# Shaping an antibody against a DUF2158 protein

A lone tryptophan sits in one strand of our target, a DUF2158 domain-containing protein from Kushneria, with hydrophobic and charged side chains on the strands nearby. The binder is an antibody Fv, with each chain numbered sequentially. Every structure and binding effect here comes from computation, not from experiment.

Target: MDEQIAEGYMVKLKSGGPIMVVESVEQRDVSCVWFDKDQNLQHARFKLGTLVVQDAGASQHGPINL

Starting heavy and light chains: VH: QVQLVQSGAEVKKPGSSVKVSCKASGGTFNTFRFSWVRQAPGQGLEWMGGIYPVIGMANYAQKFQGRVTITADESTSTAYMELSSLRSEDTAVYYCARRQPSRGRVPKTYWGRGTLVTVSS VL: DIQMTQSPSTLSASVGDRVTITCRASEGIGSLLAWYQQKPGKAPKLLIYKASNLQSGVPSRFSGSRSGTEFTLTISSLQPDDFATYYCQQRWSLRRTFGGGTKVEIK

Folding the sequences together gives this model.
Amino acid sequence: MDEQIAEGYMVKLKSGGPIMVVESVEQRDVSCVWFDKDQNLQHARFKLGTLVVQDAGASQHGPINL
Amino acid sequence: QVQLVQSGAEVKKPGSSVKVSCKASGGTFNTFRFSWVRQAPGQGLEWMGGIYPVIGMANYAQKFQGRVTITADESTSTAYMELSSLRSEDTAVYYCARRQPSRGRVPKTYWGRGTLVTVSS
Amino acid sequence: DIQMTQSPSTLSASVGDRVTITCRASEGIGSLLAWYQQKPGKAPKLLIYKASNLQSGVPSRFSGSRSGTEFTLTISSLQPDDFATYYCQQRWSLRRTFGGGTKVEIK
């Protein structure tokens, strides 16, 4: 199992953009949810390799810290 | 061990509102997703909506959009579902379900015991 | 919202029978489908997640499969503990939907 990205992890695209929450993972497809600037809930799917985990500073105590 | 403790049964008149609570007992409110599911007597399960506490936003089934509000209070480890403009067909058992973040890909989901809401004249 | 058509609505079977329950999604949902078991007066219990993965503690006689938008729950040899109502749920859309349920009754 790939423990780098799982449900509840905070991620963003390697190219930038909003912080997102991982909703599900299917092999290399990652479903994410986030708020846009207008406070609308957004949902999209991304390839695993396009994402980076965003909780490094909180990793010791946060919900997605292994 | 985490348990979900729901508020007690309620009897309501048509046109009123009900607010059901769901408290995560024995620990943290570290929840990926809270969901609310109802079941009318002798009927199937009906998903009402849910909330992602990390981002603080809820979404709802189309049928309940405009009548339901789902919130979470991290200070009390409690989620709430409020249903307004009650009708007799809203008589049901209302379940909360809590989905926990997982280190692996195996989901962990916990259910409350349900709260009976009866809507009658 | 995505419609989940579950069949049959009721199924009579004997201990030892092979039982098959199906759900069909109104549109593509990948493998993001769960199967739940519910006994009277109890909350539902997750049996299978992501179409075919057995939840911890669920007997190996339960299995799930997918063909396109059709999903199947199979009980290879029905046991007394398996008389219950079963529900599928799609989890592809954030607006989750359940199938109508299948009550498995003793013949």
């Amino acid at each position: 199992m790939d423990e780098q990205i799982a449900e509840g992890y905070m991620v963003k695209l390697k190219s930038g953009g909003p912080i997102m929450v991982v909703e599900s993972v299917e092999q290399r497809d990652v479903s994410c949810v986030w708020f846009d600037k207008d406070q609308n809930l957004q949902h999209a799917r991304f390839k695993l390799g396009t994402l980076v985990v965003q909780d490094a500073g909180a990793s010791q105590h946060g919900p997605i810290n292994l | 061990q985490v348990q979900l403790v729901q508020s007690g049964a309620e009897v309501k008149k048509p046109g009123s509102s009900v607010k059901v609570s769901c408290k995560a007992s024995g620990g943290t409110f570290n929840t990926f997703r809270f969901s609310w599911v109802r079941q009318a007597p002798g009927q199937g399960l009906e998903w009402m909506g849910g909330i992602y506490p990390v981002i603080g936003m809820a979404n709802y089934a189309q049928k309940f959009q405009g009548r339901v509000t789902i919130t979470a209070d991290e200070s009390t480890s409690t989620a709430y579902m409020e249903l307004s403009s009650l009708r007799s067909e809203d008589t049901a058992v209302y379940y909360c379900a809590r989905r926990q973040p997982s280190r692996g890909r195996v989901p962990k989901t916990y259910w409350g015991r349900g709260t009976l809401v009866t809507v009658s004249s | 919202d995505i419609q989940m058509t579950q069949s049959p609505s009721t199924l009579s079977a004997s201990v030892g029978d092979r039982v098959t329950i199906t759900c069909r999604a109104s549109e593509g949902i990948g493998s993001l489908l769960a199967w739940y078991q519910q006994k009277p007066g109890k909350a539902p219990k997750l049996l299978i997640y992501k179409a075919s993965n057995l939840q911890s503690g669920v007997p190996s006689r339960f299995s799930g499969s997918r063909s396109g938008t059709e999903f199947t729950l199979t009980i290879s040899s029905l046991q007394p503990d398996d008389f219950a109502t079963y529900y599928c749920q799609q989890r592809w859309s954030l607006r989750r939907t359940f199938g109508g349920g299948t009550k498995v009754e003793i013949k």

Each step mutates the template, meaning the best design so far, and is compared with it.

## The heavy and light loops

What do heavy F32V and light L94F do? The starting design has no reliable pose, so the old residues have no known partners. The pair is expected to hurt. The variant cannot be placed either, leaving no contacts to explain why.

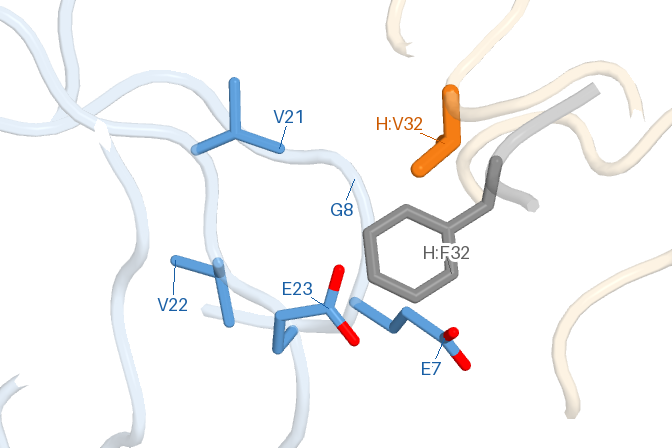
Heavy F32V near target E7, G8 and V21, with the old side chain gray, the new one orange and target residues blue. The close-ups each come from a single predicted structure, whose polar contacts are dashed; some don't hold up in repeat predictions, and the text doesn't count them.

What about light L32I and light R91F, two more residues without known contacts? This variant is less likely to bind, by the model. Its pose stays uncertain, and so does the cause.

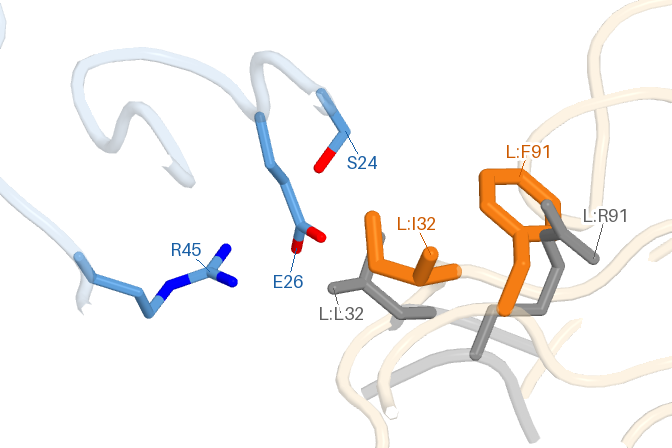
Light L32I and R91F near target S24, E26 and R45.

How do heavy M57A and light L94I fare on the same unplaced template? They are expected to help, and both are kept. A pose emerges: heavy A57 rests against target F35 and L41, and light I94 against target E23, L41 and H43. Compact hydrophobic side chains may suit the area around L41, though neither mutation can be credited alone.

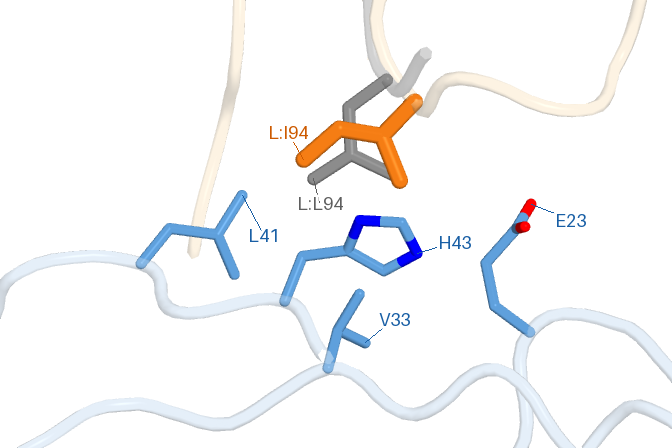
Light L94I with target E23, V33, L41 and H43.

## Around target R45 and W34

What follows from heavy N59V and light W92Q? Heavy N59 touches target L41, while light W92 lies against target R45 and hydrogen-bonds to it through its own backbone. The model makes binding less likely, and the pose becomes unreliable. Losing a flat ring beside the arginine could matter, but so could the valine.

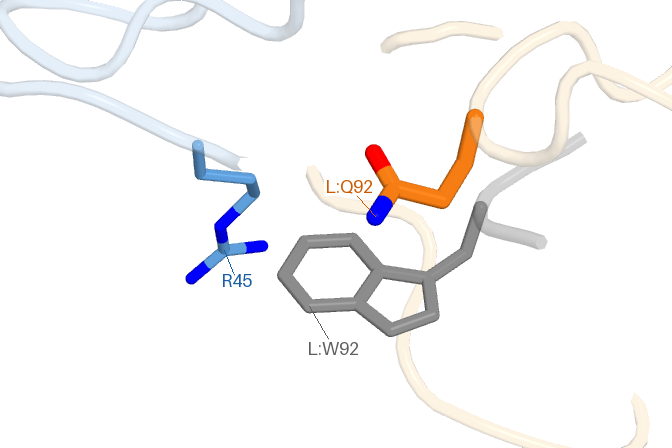
Light W92Q beside target R45.

Where do heavy I55L, heavy R99E and light G30R lead? Heavy I55 contacts target W34, heavy R99 forms a salt bridge with target E7, and light G30 grazes target E26. Together they are expected to hurt, and no dependable pose remains. R99E is the natural suspect, since it would set one negative charge against another.

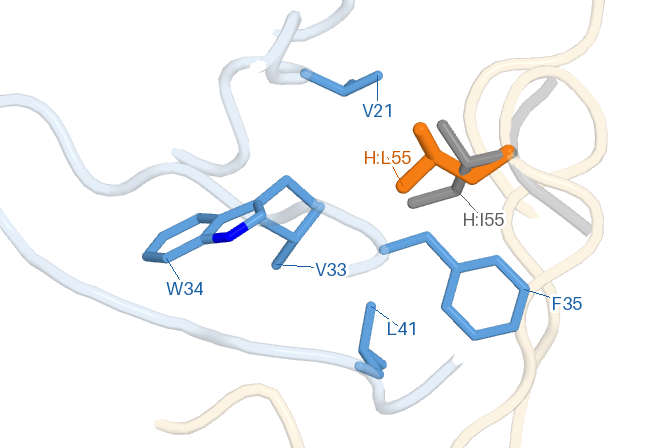
Heavy I55L with target V21, V33, W34, F35 and L41.

Do heavy F29L and light W92Y make a difference? Heavy F29 has no lasting partner, and light W92 sits against target R45. Predicted binding is about unchanged, so the template stays. Heavy L29 also finds no partner, while light Y92 keeps both contacts with R45, suggesting that another aromatic ring can serve there.

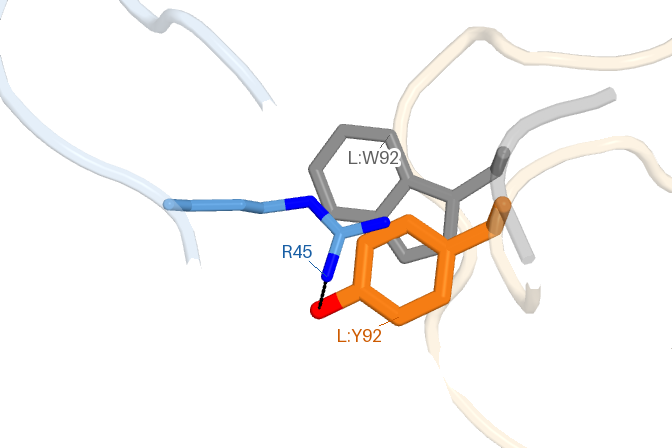
Light W92Y beside target R45.

What happens with heavy F29R, I55L and P107S? Heavy F29 lacks a steady contact, I55 touches target W34, and P107 only brushes target E7. The variant is more likely to bind, by the model, and becomes the template.

In a shifted pose, heavy L55 reaches target V21 and V33 as well as W34. Heavy S107 hydrogen-bonds to target E7, and heavy R29 to the backbone of target G57. Any of these could contribute, and I55L now looks an unlikely cause of the earlier setback.

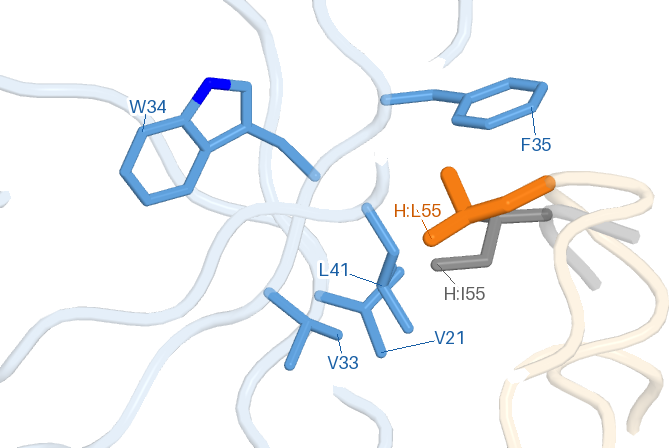
Heavy I55L among target V21, V33, W34, F35 and L41.

## Facing target E7 and E23

How does the template take heavy F32Y, heavy S107R and light G30R? Heavy F32 covers target E7 and G8, heavy S107 hydrogen-bonds to E7, and light G30 skims target E26. The combination is expected to hurt.

Heavy Y32 adds target V21, heavy R107 forms a salt bridge with target E7, and light R30 forms one with target D29. However, R30 also nears the positive target R45, and the pose moves, costing hydrogen bonds from heavy R29 and light S31. Those drawbacks may outweigh the gains.

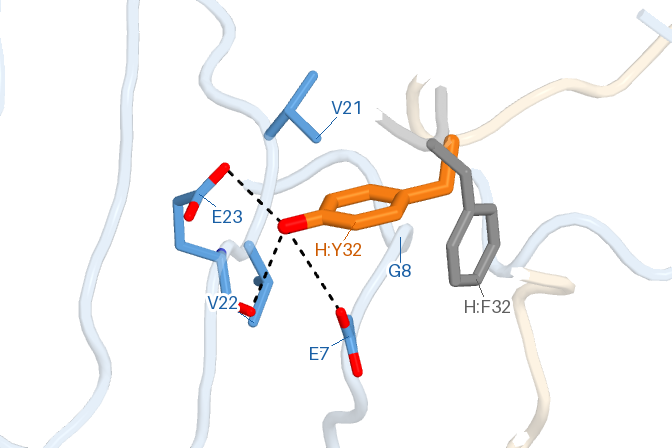
Heavy F32Y with target E7, G8, V21, V22 and E23.

What if heavy F32Y comes with light W92H? The old rings lie against target E7 and G8 and against target R45, respectively. Binding is less likely, by the model. Each new side chain adds a hydrogen bond, to E7 and R45 in turn, but the pose shifts and heavy R29 loses its bond to target G57. Both variants with F32Y fare worse, hinting that its hydroxyl is unwelcome.

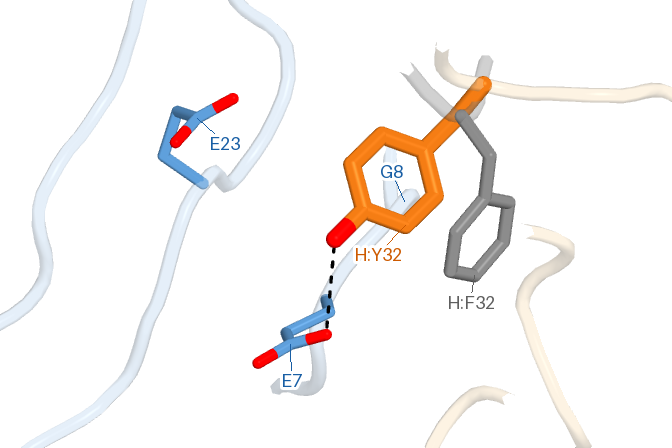
Heavy F32Y with target E7, G8 and E23.

And if light W92H is paired with light R96Y? Light W92 contacts target R45, and light R96 holds a salt bridge with target E23. These mutations are expected to help a great deal, and both enter the template.

Light H92 again adds a hydrogen bond to R45. Light Y96 lies against E23 and hydrogen-bonds to it, while heavy R99 gains a salt bridge to E23 and a bond to its backbone. Removing one arginine plausibly lets the other serve both glutamates, although R96Y is never tested alone.

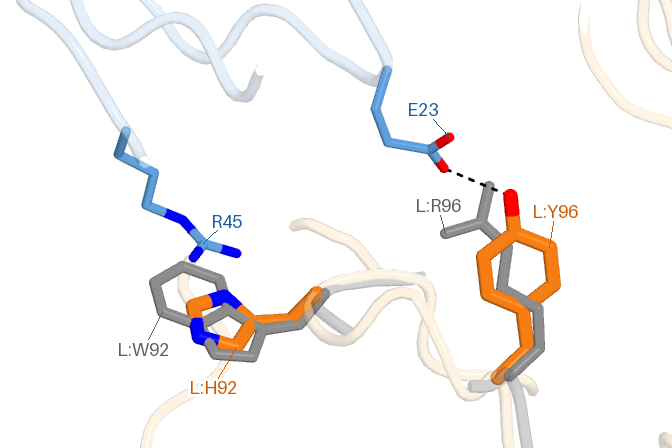
Light W92H and R96Y with target R45 and E23.

What do heavy R99A and R105W bring? Heavy R99 bridges target E7 and E23, and heavy R105 shares a backbone hydrogen bond with E7. The result is far less likely to bind, by the model. Heavy A99 makes no steady contact, and heavy W105 settles on target V25. That hydrophobic contact probably cannot repay the loss of both salt bridges and the backbone bonds.

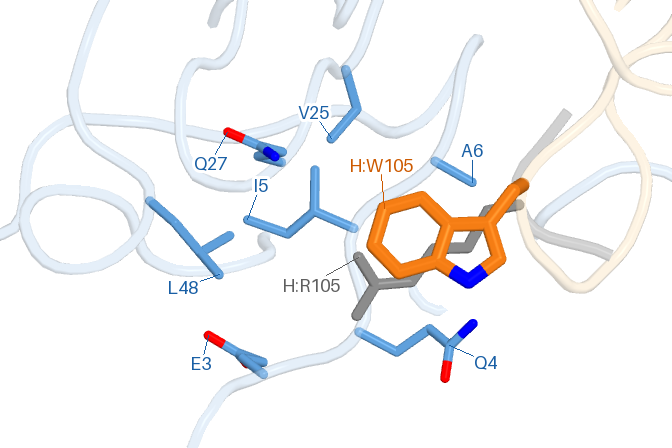
Heavy R105W near target A6, V25, Q27 and L48.

How do leucines fare in heavy F32L and S107L? Heavy F32 spans target E7, G8 and V21, while heavy S107 bonds to E7 through both backbone and side chain. This step is expected to hurt. Heavy L32 keeps only E7, heavy L107 hardly reaches it, and the shifted pose separates heavy R99 from target E23. Leucine seems to supply neither the ring's breadth nor the serine's polarity.

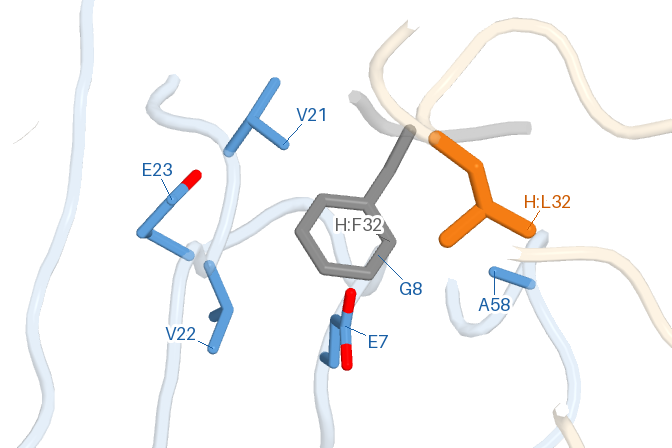
Heavy F32L with target E7, G8, V21 and E23.

What comes of heavy R29V and R99Y? Heavy R29 now only brushes target Q60, H61 and G62, and heavy R99 pairs with target E7 and E23. By the model, binding becomes much less likely. The pose moves, heavy V29 just grazes target L66, and heavy Y99 hydrogen-bonds to E7 but leaves E23. Glutamate, alanine and tyrosine at heavy 99 all appear in poorer designs, which points to a need for positive charge.

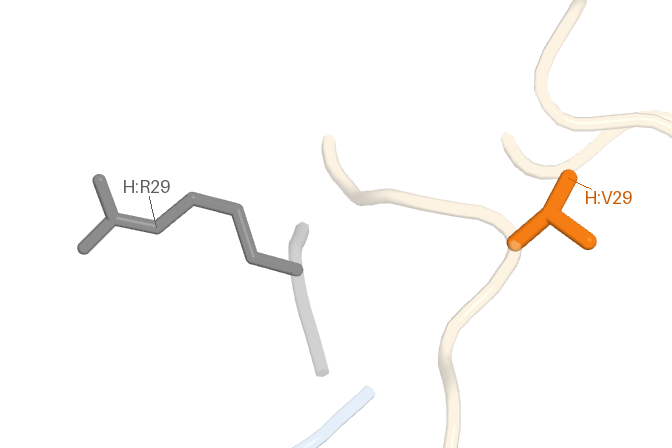
Heavy R29V, with the old binder laid onto the new pose and no target residue close enough to draw.

## Target E26 and the neighboring strands

What do heavy S107R and light G30R do on this template? Heavy S107 hydrogen-bonds to target E7, and light G30 has only a faint contact with target E26. The pair is expected to help and is carried forward.

As the pose adjusts, heavy R107 forms a salt bridge with E7, and light R30 with both E26 and target D29, though it still sits near target R45. The added positive charge probably suits these acidic patches. The earlier setback with this pair may reflect F32Y or the older template.

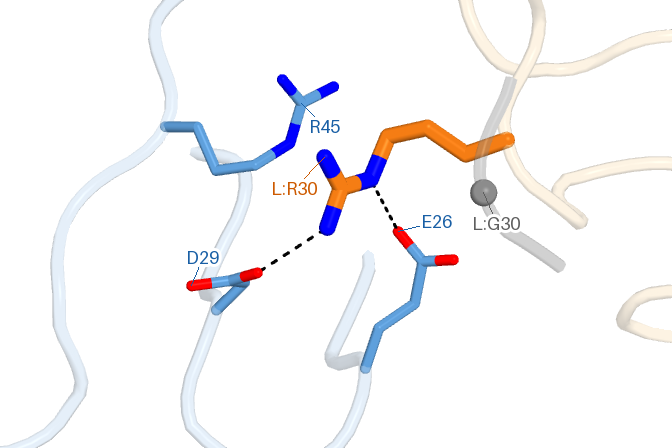
Light G30R with target E26, D29 and R45.

What is the effect of heavy L55G, light R30S and light S56I? Heavy L55 rests on target V21, V33 and W34, light R30 pairs with target E26 and D29, and light S56 has no stable partner. The mutations are expected to hurt badly, and the model can no longer place the antibody reliably. Removing a hydrophobic anchor and two salt bridges together is the likely reason.

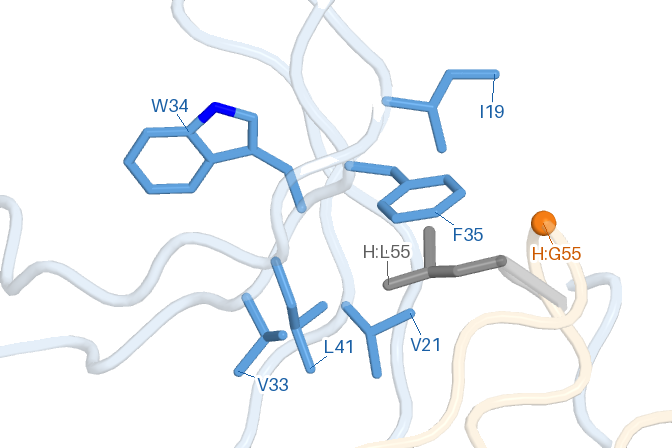
Heavy L55G, laid onto the earlier design's pose, with target V21, V33, W34 and F35.

## What this target wants

The best design carries heavy F29R, I55L, M57A and S107R, with light G30R, W92H, L94I and R96Y. By the model, it is far more likely to bind than the start, and its interface is confidently predicted.

Its sequences: VH: QVQLVQSGAEVKKPGSSVKVSCKASGGTRNTFRFSWVRQAPGQGLEWMGGIYPVLGAANYAQKFQGRVTITADESTSTAYMELSSLRSEDTAVYYCARRQPSRGRVRKTYWGRGTLVTVSS VL: DIQMTQSPSTLSASVGDRVTITCRASEGIRSLLAWYQQKPGKAPKLLIYKASNLQSGVPSRFSGSRSGTEFTLTISSLQPDDFATYYCQQRHSIRYTFGGGTKVEIK

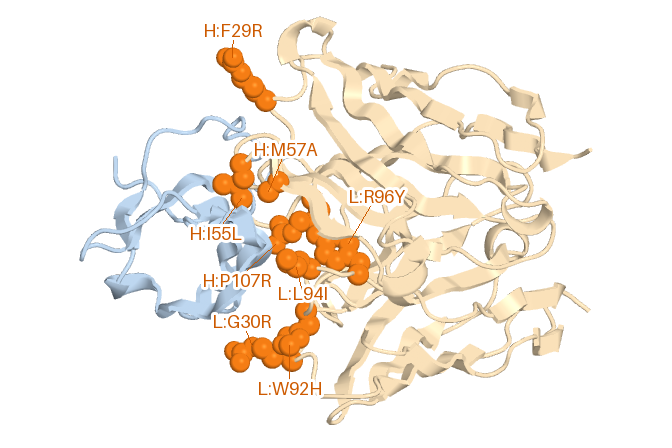
The final complex, with the target pale blue, the binder pale orange and side chains that differ from the start as orange spheres.

The predictions favor positive charge facing the target's acids: arginine at heavy 99 for E7 and E23, at heavy 107 for E7, and at light 30 for E26 and D29. Tyrosines at light 96 and heavy 52 add hydrogen bonds to target E23.

They also favor hydrophobic cover for the strands: phenylalanine at heavy 32 over target G8 and V21, leucine at heavy 55 on V21, V33 and W34, alanine at heavy 57 on F35, and isoleucine at light 94 on L41 and H43.

Since mutations always come in groups, the cautions are inferences. The predictions argue against replacing heavy R99, swapping heavy F32 for valine, leucine or tyrosine, and stripping the side chains from heavy 55 and light 30 together.